# Design Review: A Minibinder Against a DUF1273 Family Protein

The target is a DUF1273 family protein from an unclassified Mesorhizobium; the sequence may be one domain of it.

Target sequence: MPGRDQVVSVAGHRFVTLPDSEQTESLHGDLELPLWILVTEQLETASPKHIVAAGALGFDMVVTEVARALKIPYLLVLPYKGFEKRWAKEPRERLISLITDAARVHYVSAAGHSEWKMRKRNQWMVDNSDWTLALWSGRKGITANTIMYAWSRRKPVKNIWPEFVKQAV

Starting binder sequence: MKFLEKYVGKLTKAELLIFIFSGLQDVQFNSKNEKRREEAYDLFFFVYRIIYSGDDDDDLSDEDKKKILQEFKNFKEED

Here is the predicted structure of the unmutated complex.
Amino acid sequence: MPGRDQVVSVAGHRFVTLPDSEQTESLHGDLELPLWILVTEQLETASPKHIVAAGALGFDMVVTEVARALKIPYLLVLPYKGFEKRWAKEPRERLISLITDAARVHYVSAAGHSEWKMRKRNQWMVDNSDWTLALWSGRKGITANTIMYAWSRRKPVKNIWPEFVKQAV
Amino acid sequence: MKFLEKYVGKLTKAELLIFIFSGLQDVQFNSKNEKRREEAYDLFFFVYRIIYSGDDDDDLSDEDKKKILQEFKNFKEED
Repeated sequence: MPGRDQVVSVAGHRFVTLPDSEQTESLHGDLELPLWILVTEQLETASPKHIVAAGALGFDMVVTEVARALKIPYLLVLPYKGFEKRWAKEPRERLISLITDAARVHYVSAAGHSEWKMRKRNQWMVDNSDWTLALWSGRKGITANTIMYAWSRRKPVKNIWPEFVKQAV
Repeated sequence: MKFLEKYVGKLTKAELLIFIFSGLQDVQFNSKNEKRREEAYDLFFFVYRIIYSGDDDDDLSDEDKKKILQEFKNFKEED
């Protein structure tokens, strides 16, 4: 079991909302409620000091919204200002609401979109945490790369994919 | 071992990787033995490279599955 009162980074699959060359690890959006339930249990058990989360759609946003509901402080780590500009209105408004309530917002890179900026953000989150809570199906992609990085830095990862699959049935 | 080999033989590459990862992750949180933690990291990287070194469409050979399972068993049986 992970220790209590630690800093927890978040890494996991995105919900399918835009075309993306890395969508091989994407989730269907109708799975959000089962994920909310599971994440609530995980955060209540772990009792993090705070979480470090990206503003990404999917697992990251669910963990962040649950943390807010549980009154766990969260740091939003965003790759650059304006990365949400092309998002649909509703998910963009969810992110803006989370920014308002964040303990801190950190931008890792200068403005502009690139895959390198997304990877740099994920690495910073790992480097500034004690362990990572992950939702990873075992497939190649951004989530796999973050998990590989965390373990290259000797930082533990708890992957809740097996629990998620059980609840989504 | 033959029973476990039969079960593992039915897993996809991703499912096998999750099976291995699940068996290793608690070592990272709980072991006070630095060598043991390093072995878990090394085993995961070894397995990941075998699973994803080839064409994504190719199934993992029975030989590679046995090799992965033997290394995992050896790790788990180490005191």

Structures and binding verdicts alike are predictions, the verdicts resting on a modelled score of the interface; nothing here is measured.

## 1. Positions 14, 21, 22 and 41

Under the variant combining alanine 14 to leucine, phenylalanine 21 to valine, serine 22 to valine and tyrosine 41 to tryptophan, interaction with the target is predicted to be disfavoured. The starting design stays the incumbent. On helix 2, the binder's Phe21 packs on the target's Trp136, Ile147, Trp151, Val157 and Asn159; Val21 keeps only Trp151, probably because it is much smaller. Leu14 adds the target's Arg139 to Gly138, and Val22 settles on Pro162. On helix 3, Trp41 gains the target's Pro156 but loses Tyr41's hydrogen bond to the backbone of Arg154.

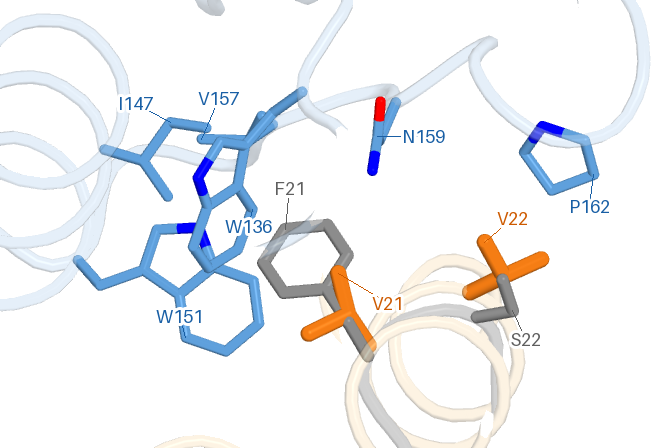
Close-up of phenylalanine 21 to valine and serine 22 to valine, old side chains gray, new ones orange and the target's Trp136, Ile147, Trp151, Val157, Asn159 and Pro162 blue. Here and below, any dashes link polar atoms that lie close in one sampled model; only those that persist from model to model count as bonds in the text.

## 2. Positions 24, 38, 40 and 52

Should leucine 24 to tyrosine, glutamate 38 to isoleucine, alanine 40 to asparagine and tyrosine 52 to phenylalanine be made, recognition of the target is predicted to deteriorate. The incumbent is unchanged. On helix 3, the binder's Tyr52 hydrogen-bonds to the backbone of the target's Gly138 and packs on Arg139 and Lys140; Phe52 keeps only Lys140. Glu38 has a salt bridge with the target's Arg154, which Ile38 merely grazes. Both edits remove polar groups, a likely cost. Positions 24 and 40 only brush the target's Trp151, before and after.

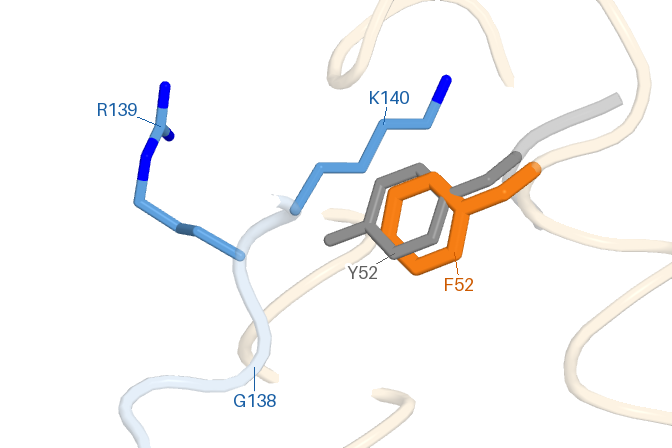
Close-up of tyrosine 52 to phenylalanine, with the target's Gly138, Arg139 and Lys140.

## 3. Positions 18, 21, 25 and 48

Isoleucine 18 to leucine, phenylalanine 21 to glutamate, glutamine 25 to methionine and tyrosine 48 to glutamate yield a binder that, compared to the incumbent, is predicted to grip the target far less firmly. The edits are dropped. The model is too unsure of this variant's placement for its contacts to be read. In the incumbent, helix 2 sets Ile18 on the target's Trp136, Ser137, Gly138 and Pro162, Phe21 in its mostly nonpolar surroundings, and Gln25 in a hydrogen bond to the backbone of Asn159. Tyr48, on helix 3, packs on Met148. A negative charge at position 21 probably suits those surroundings badly.

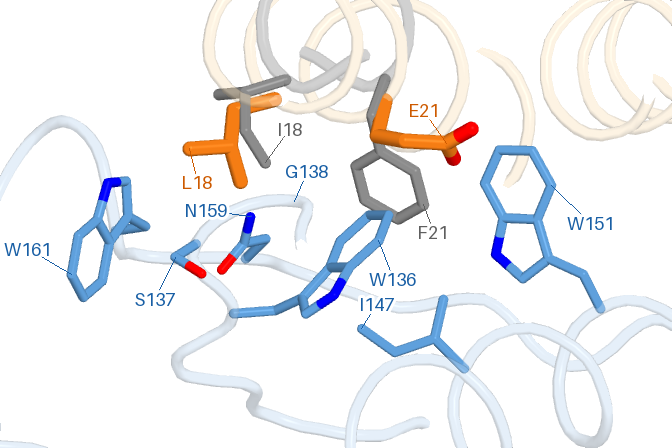
Close-up of phenylalanine 21 to glutamate and isoleucine 18 to leucine, the variant laid onto the earlier design's pose, with the target's Trp136, Ser137, Gly138, Ile147, Trp151, Asn159 and Trp161.

## 4. Positions 9, 14, 30 and 44

Predicted affinity annotation (glycine 9 to aspartate, alanine 14 to glutamate, asparagine 30 to glutamine, phenylalanine 44 to leucine): improvement over the incumbent. All four edits are carried forward. On helix 3, Phe44 packs on the target's Trp136, Met148 and Trp151, whereas Leu44 keeps only Trp151. On helix 2, Glu14 adds the target's Arg139 to Gly138, and Gln30 gives up a faint touch on Met1. Position 9, on helix 1, has no steady contact either way. Nearby, the binder's Leu17 gains Gly138, and Gln28 exchanges packing on Trp151 for a hydrogen bond to the backbone of Val157. These mixed changes do not show which edit helps.

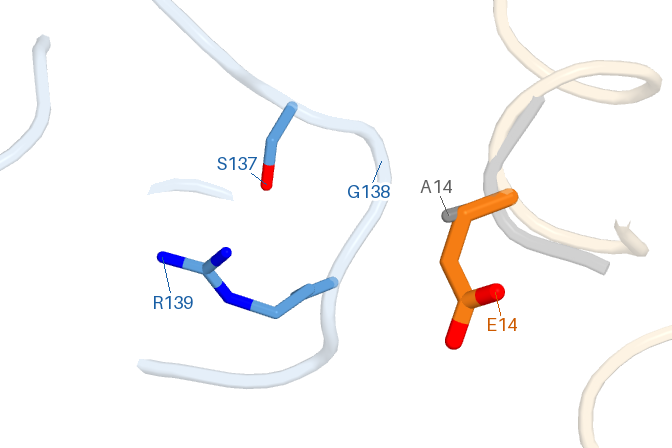
Close-up of alanine 14 to glutamate, with the target's Ser137, Gly138 and Arg139.

## 5. Positions 17, 37, 38 and 41

According to the structural model, leucine 17 to glutamine, arginine 37 to methionine, glutamate 38 to arginine and tyrosine 41 to glutamate greatly decrease predicted binding to the target. None is kept. On helix 3, Tyr41 packs on the target's Trp151, Arg154 and Lys155 and hydrogen-bonds to the backbone of the latter two; Glu41 has only a salt bridge with Arg154. Met37 loses Arg37's hydrogen bond to the backbone of Arg154. Arg38 replaces a salt bridge to Arg154 with a graze, plausibly because like charges repel. On helix 2, Gln17 trades packing on the target's Trp136 and Gly138 for a hydrogen bond to the latter's backbone.

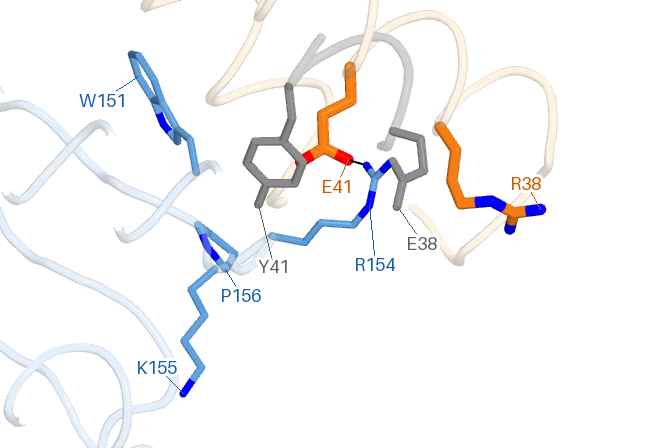
Close-up of tyrosine 41 to glutamate and glutamate 38 to arginine, with the target's Trp151, Arg154, Lys155 and Pro156.

## 6. Positions 14, 30, 45 and 79

Under the variant combining glutamate 14 to alanine, glutamine 30 to asparagine, phenylalanine 45 to methionine and aspartate 79 to glutamine, interaction with the target is predicted to be favoured. All four edits are carried forward, the first two restoring the starting residues. On helix 2, Ala14 gives up the target's Arg139 but keeps Gly138, while Asn30 packs on Met1 and hydrogen-bonds to its backbone. On helix 3, Met45 keeps all of Phe45's partners: Met148, Trp151 and Ser152. Methionine is also nonpolar, which may be why it substitutes well. Position 79, in a loop, touches nothing before or after. Gln28 gains a hydrogen bond to the target's Trp151, and Tyr41 gains Pro156.

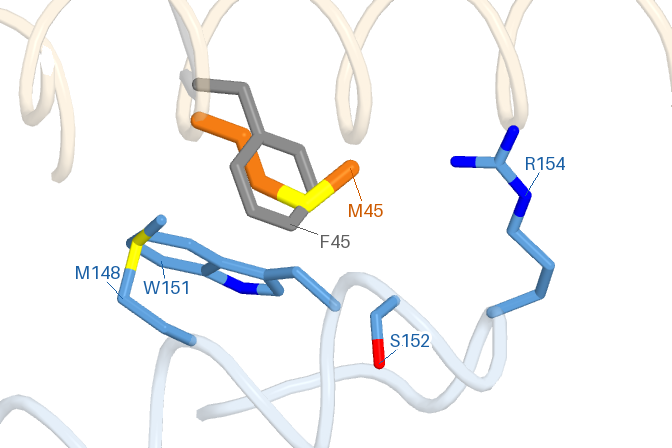
Close-up of phenylalanine 45 to methionine, with the target's Met148, Trp151, Ser152 and Arg154.

## 7. Positions 18, 21, 29 and 41

Should isoleucine 18 to leucine, phenylalanine 21 to histidine, phenylalanine 29 to leucine and tyrosine 41 to histidine be made, recognition of the target is predicted to deteriorate sharply. The incumbent stands. On helix 2, Leu18 keeps only the target's Ser137, and His21 loses every steady contact, perhaps because histidine is smaller and more polar than phenylalanine. Phe29 packs on the target's Pro2, Trp131, Pro156, Val157 and Lys158; Leu29 loses Trp131 and Val157. On helix 3, His41 keeps Trp151 and Arg154 but loses Lys155, Pro156 and the hydrogen bond to the backbone of Arg154.

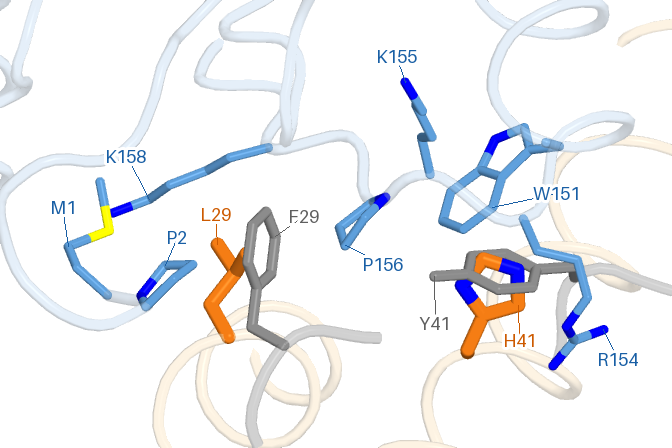
Close-up of phenylalanine 29 to leucine and tyrosine 41 to histidine, with the target's Met1, Pro2, Trp151, Arg154, Lys155, Pro156 and Lys158.

## 8. Positions 18, 29, 30 and 38

Isoleucine 18 to arginine, phenylalanine 29 to tyrosine, asparagine 30 to tyrosine and glutamate 38 to glutamine yield a binder that, compared to the incumbent, is predicted to grip the target far less firmly. It is set aside. The variant's placement is not reliable enough to describe new contacts. What is at stake on helix 2 is Ile18's packing around the target's Trp136 and Pro162, Phe29's five-residue contact, and Asn30's packing and hydrogen bond at Met1. Glu38, on helix 3, now only skims Arg154. Arginine 18 puts a long, charged chain where a compact nonpolar one sits, a plausible source of trouble.

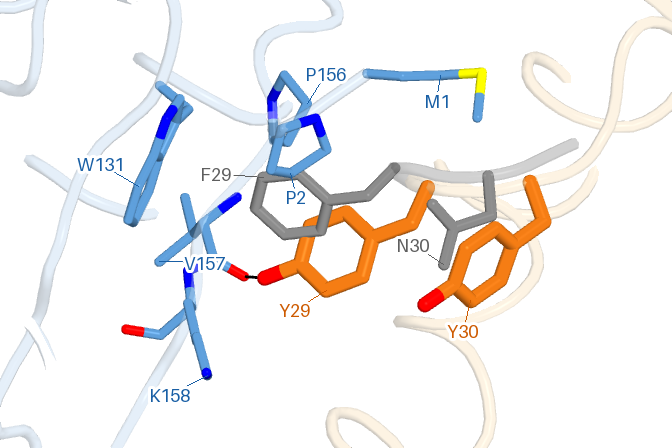
Close-up of phenylalanine 29 to tyrosine and asparagine 30 to tyrosine, with the target's Met1, Pro2, Trp131, Pro156, Val157 and Lys158.

## 9. Positions 21, 28, 48 and 52

Predicted affinity annotation (phenylalanine 21 to glutamine, glutamine 28 to tryptophan, tyrosine 48 to phenylalanine, tyrosine 52 to valine): steep decline from the incumbent. No edit is adopted, and the modelled binder shifts on the target. On helix 2, Gln21 finds Lys158 and the backbone of Asn159 but loses the target's Trp136, Trp151 and Val157. Trp28 packs on Trp151 and Arg154, without Gln28's hydrogen bonds to Trp151 and the backbone of Val157. On helix 3, Phe48 keeps its partners and adds Trp151, while Val52 loses Gly138, Arg139 and Lys140. Valine cannot replace tyrosine's hydrogen bond, which may contribute.

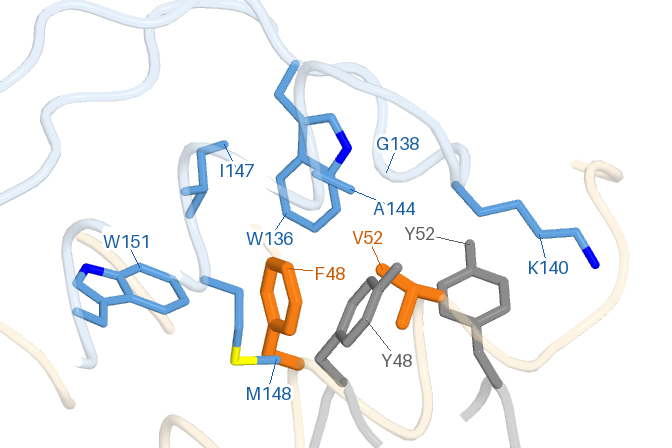
Close-up of tyrosine 48 to phenylalanine and tyrosine 52 to valine, with the target's Trp136, Gly138, Lys140, Ala144, Ile147, Met148 and Trp151.

## 10. Positions 14, 17, 26 and 29

According to the structural model, alanine 14 to glutamine, leucine 17 to threonine, aspartate 26 to phenylalanine and phenylalanine 29 to glutamine greatly decrease predicted binding to the target. The incumbent is retained. All four positions lie on helix 2, and the binder again moves. Gln29 keeps only Pro156 of Phe29's five target partners, plausibly because a polar chain is a poor stand-in for an aromatic ring. Thr17 keeps the target's Trp136 but loses Gly138, and Gln14 gains Arg139. Position 26 makes no steady contact with either residue. Unedited Ile18 loses Trp136 and Pro162.

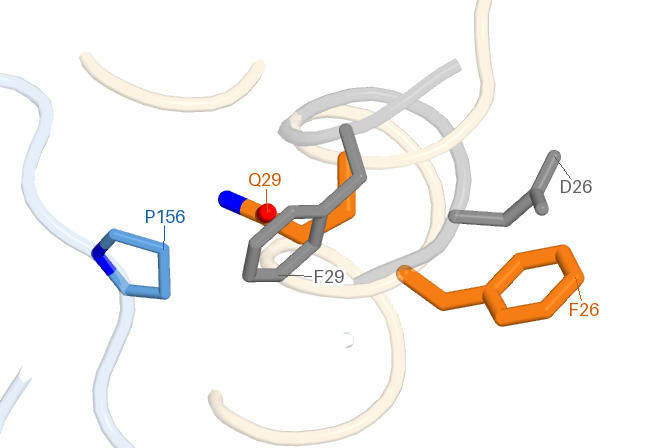
Close-up of phenylalanine 29 to glutamine and aspartate 26 to phenylalanine, the old binder laid onto the new pose, with the target's Pro156.

## 11. Positions 17, 21, 30 and 41

Under the variant combining leucine 17 to valine, phenylalanine 21 to valine, asparagine 30 to leucine and tyrosine 41 to aspartate, interaction with the target is predicted to be strongly disfavoured. Nothing is carried forward. The model gives no dependable placement, so only the incumbent's contacts can be discussed. Helix 2 supplies Leu17 against the target's Trp136 and Gly138, Phe21 against Trp136, Trp151, Val157 and Asn159, and Asn30 at Met1. Helix 3 supplies Tyr41 against Trp151, Arg154, Lys155 and Pro156. Aspartate has no ring to cover those last four, which may matter.

## 12. Positions 18, 21, 29 and 49

Should isoleucine 18 to valine, phenylalanine 21 to proline, phenylalanine 29 to isoleucine and arginine 49 to glycine be made, recognition of the target is predicted to deteriorate sharply. The incumbent remains. On helix 2, Val18 gains the target's Trp161 but loses Trp136 and Gly138. Pro21 keeps only Trp151, and proline's tendency to disrupt helices may add to the damage. Ile29 touches Met1, Pro2 and Pro156, losing Trp131, Val157 and Lys158. On helix 3, Gly49 gives up Arg49's packing on the target's Met148.

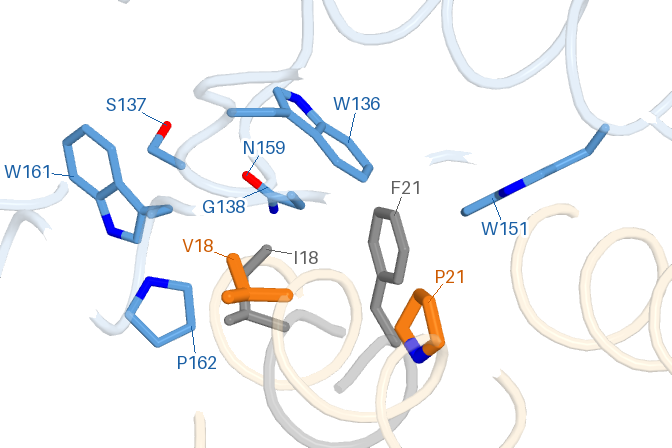
Close-up of isoleucine 18 to valine and phenylalanine 21 to proline, with the target's Trp136, Ser137, Gly138, Trp151, Asn159, Trp161 and Pro162.

## 13. Positions 28, 29, 38 and 41

Glutamine 28 to tryptophan, phenylalanine 29 to valine, glutamate 38 to serine and tyrosine 41 to glutamate yield a binder that, compared to the incumbent, is predicted to grip the target far less firmly. The edits go no further. The modelled binder relocates: Val29 on helix 2, and Ser38 and Glu41 on helix 3, have no steady target contact, and Trp28 reaches only Met1. The binder's Phe3 instead finds the target's Val165, Lys166 and Val169. Losing two aromatic rings, at 29 and 41, probably weakens the original placement, though the edits cannot be separated.

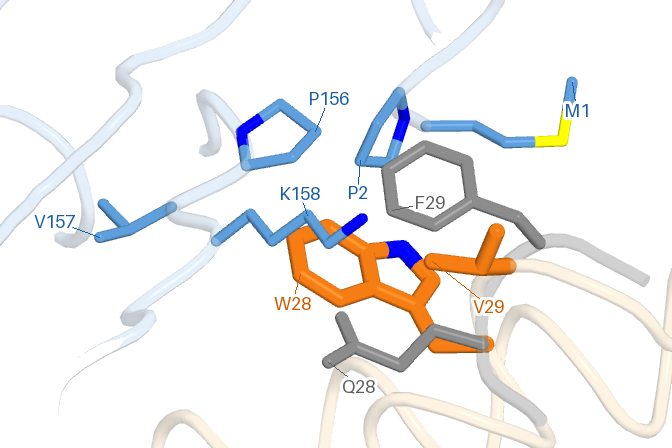
Close-up of phenylalanine 29 to valine and glutamine 28 to tryptophan, the old binder laid onto the new pose, with the target's Met1, Pro2, Pro156, Val157 and Lys158.

## 14. Positions 14, 18, 28 and 56

Predicted affinity annotation (alanine 14 to leucine, isoleucine 18 to leucine, glutamine 28 to valine, aspartate 56 to alanine): steep decline from the incumbent. No change is kept. The variant's placement is too uncertain to interpret. In the incumbent, helix 2 holds Ala14 on the target's Gly138, Ile18 on Trp136 through Gly138 and Pro162, and Gln28 in hydrogen bonds to Trp151 and the backbone of Val157. Asp56, in a loop, has a salt bridge with Lys140. Valine and alanine cannot supply those polar interactions, one plausible part of the loss.

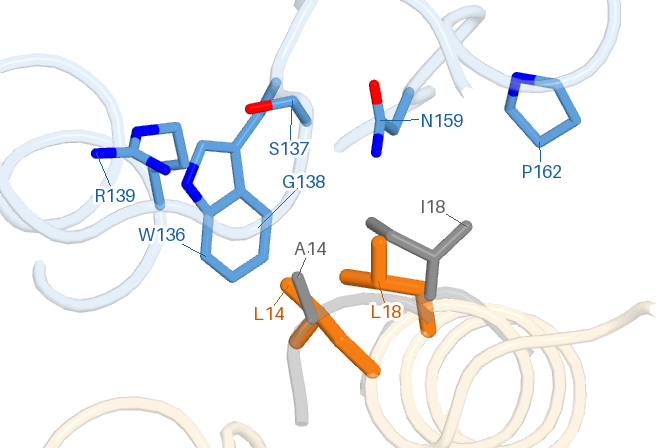
Close-up of isoleucine 18 to leucine and alanine 14 to leucine, with the target's Trp136, Ser137, Gly138, Arg139, Asn159 and Pro162.

## 15. Positions 21, 28, 44 and 45

According to the structural model, phenylalanine 21 to leucine, glutamine 28 to leucine, leucine 44 to valine and methionine 45 to histidine greatly decrease predicted binding to the target. The incumbent holds. On helix 2, Leu21 keeps the target's Trp136 and Trp151 but loses Val157 and Asn159. Leu28 packs on Trp151 but, being nonpolar, cannot replace Gln28's hydrogen bonds, a likely penalty. On helix 3, Val44 adds Met148 to Trp151, and His45 loses only Ser152.

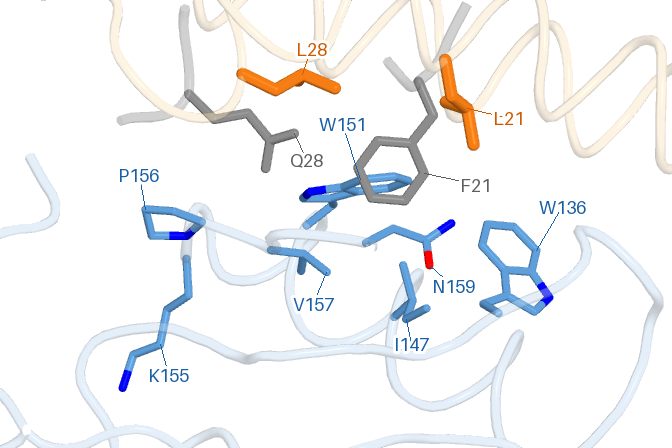
Close-up of phenylalanine 21 to leucine and glutamine 28 to leucine, with the target's Trp136, Ile147, Trp151, Lys155, Pro156, Val157 and Asn159.

## 16. Positions 18, 29, 49 and 56

Under the variant combining isoleucine 18 to alanine, phenylalanine 29 to tyrosine, arginine 49 to phenylalanine and aspartate 56 to glutamate, interaction with the target is predicted to be strongly disfavoured. All four edits are discarded. Again the model cannot place the variant with confidence. Ala18, on helix 2, is probably too small to cover the target's Trp136, Ser137, Gly138 and Pro162 as Ile18 does. Tyr29 retains the ring but adds a polar hydroxyl. Arg49, on helix 3, packs on Met148 in the incumbent; Glu56, in the loop, preserves the charge that faces Lys140, so charge loss there is not the explanation.

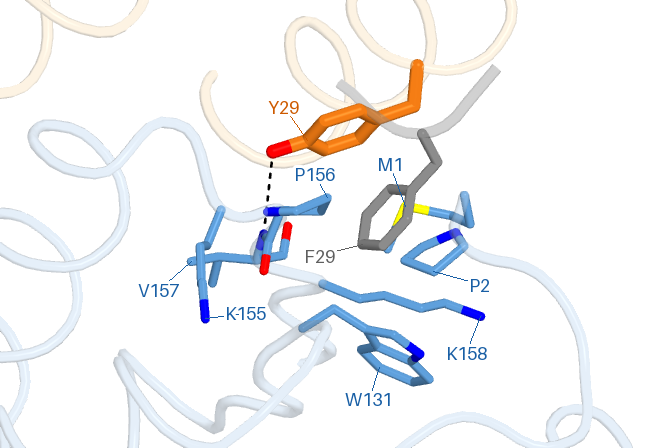
Close-up of phenylalanine 29 to tyrosine, with the target's Met1, Pro2, Trp131, Lys155, Pro156, Val157 and Lys158.

## 17. Positions 21, 28, 30 and 56

Should phenylalanine 21 to valine, glutamine 28 to valine, asparagine 30 to leucine and aspartate 56 to alanine be made, recognition of the target is predicted to deteriorate sharply. The incumbent is untouched. The binder shifts, and Val21 on helix 2 loses all steady contact, consistent with its small size. Val28 skims the target's Pro2 and Pro156, Leu30 skims Met1, and Ala56 in the loop leaves Lys140 without its salt bridge. Leu17 also loses the target's Trp136 and Gly138. New contacts from Tyr48, Ile51 and Tyr52 do not rescue the prediction.

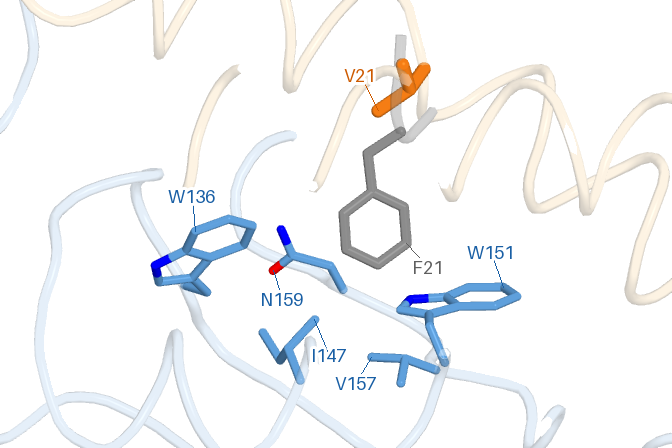
Close-up of phenylalanine 21 to valine, with the target's Trp136, Ile147, Trp151, Val157 and Asn159.

## 18. Positions 29, 41, 44 and 52

Phenylalanine 29 to tryptophan, tyrosine 41 to leucine, leucine 44 to valine and tyrosine 52 to glutamine yield a binder that, compared to the incumbent, is predicted to grip the target far less firmly. The edits are rejected. On helix 2, Trp29 loses the target's Pro156 but keeps its other four partners and gains a hydrogen bond to the backbone of Val157. On helix 3, Val44 still packs on Trp151. Leu41 keeps Trp151 and Arg154 but loses Lys155, Pro156 and a hydrogen bond, as leucine has no hydroxyl. Gln52 loses the contacts with Gly138 and Arg139, which may add to the decline.

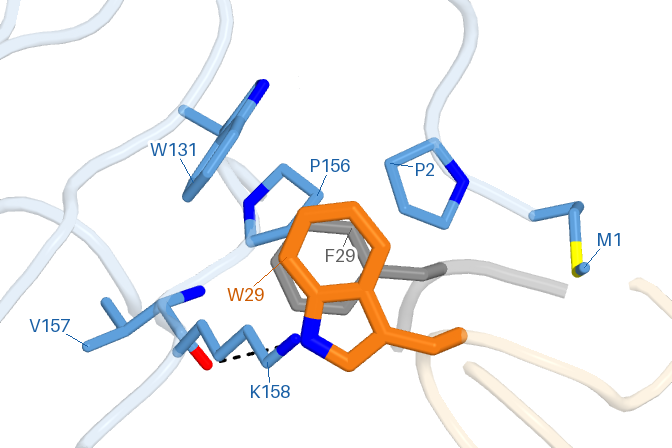
Close-up of phenylalanine 29 to tryptophan, with the target's Met1, Pro2, Trp131, Pro156, Val157 and Lys158.

## The best design

The best design is the one adopted at candidate 6, predicted to bind far better than the start. It differs from the start by glycine 9 to aspartate, phenylalanine 44 to leucine, phenylalanine 45 to methionine and aspartate 79 to glutamine.

Best binder sequence: MKFLEKYVDKLTKAELLIFIFSGLQDVQFNSKNEKRREEAYDLLMFVYRIIYSGDDDDDLSDEDKKKILQEFKNFKEEQ

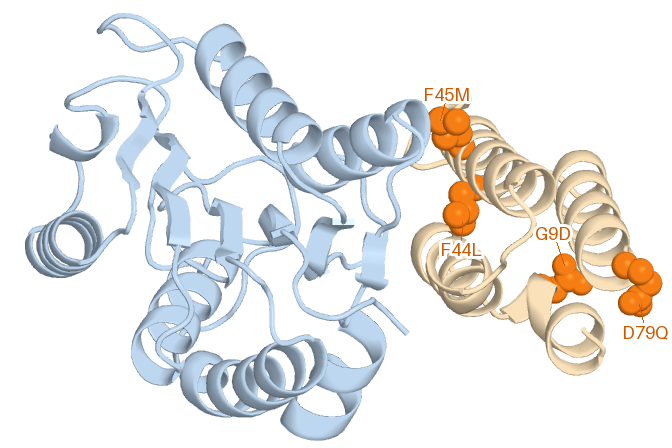
The whole final complex, target pale blue and binder pale orange, with the side chains that differ from the start as orange spheres.

## What this target wants from a binder

The predictions favor a nonpolar face on helix 2. Phenylalanine suits position 21, among the target's Trp136, Trp151, Val157 and Asn159; every candidate with a smaller, polar or charged residue there falls behind. Phenylalanine also suits position 29, against Pro2, Trp131 and Pro156 through Lys158. Even tyrosine and tryptophan appear only in losing sets there, though never alone. Isoleucine is favored at 18, where even leucine and valine occur only in declines, and leucine at 17.

Polar side chains matter between and beside these anchors. Glutamine 28 reaches Trp151 and the backbone of Val157, and asparagine 30 meets Met1. On helix 3, tyrosines at 41 and 52 combine packing with hydrogen bonds to the target's backbone, and no replacement tried at either keeps both. Aspartate 56 pairs with Lys140, although its separate worth is untested.

Positions 44 and 45 accept leucine and methionine within improving sets, so full aromatic bulk is not essential there. Position 14 tolerates alanine or glutamate; leucine and glutamine appear only in declines.

What the predictions advise against is shrinking or charging position 21, replacing phenylalanine 29, and trading tyrosine 41 for an acid. Because edits always arrive in fours, these are patterns rather than isolated effects; single edits at 18, 29 and 41 would test them best.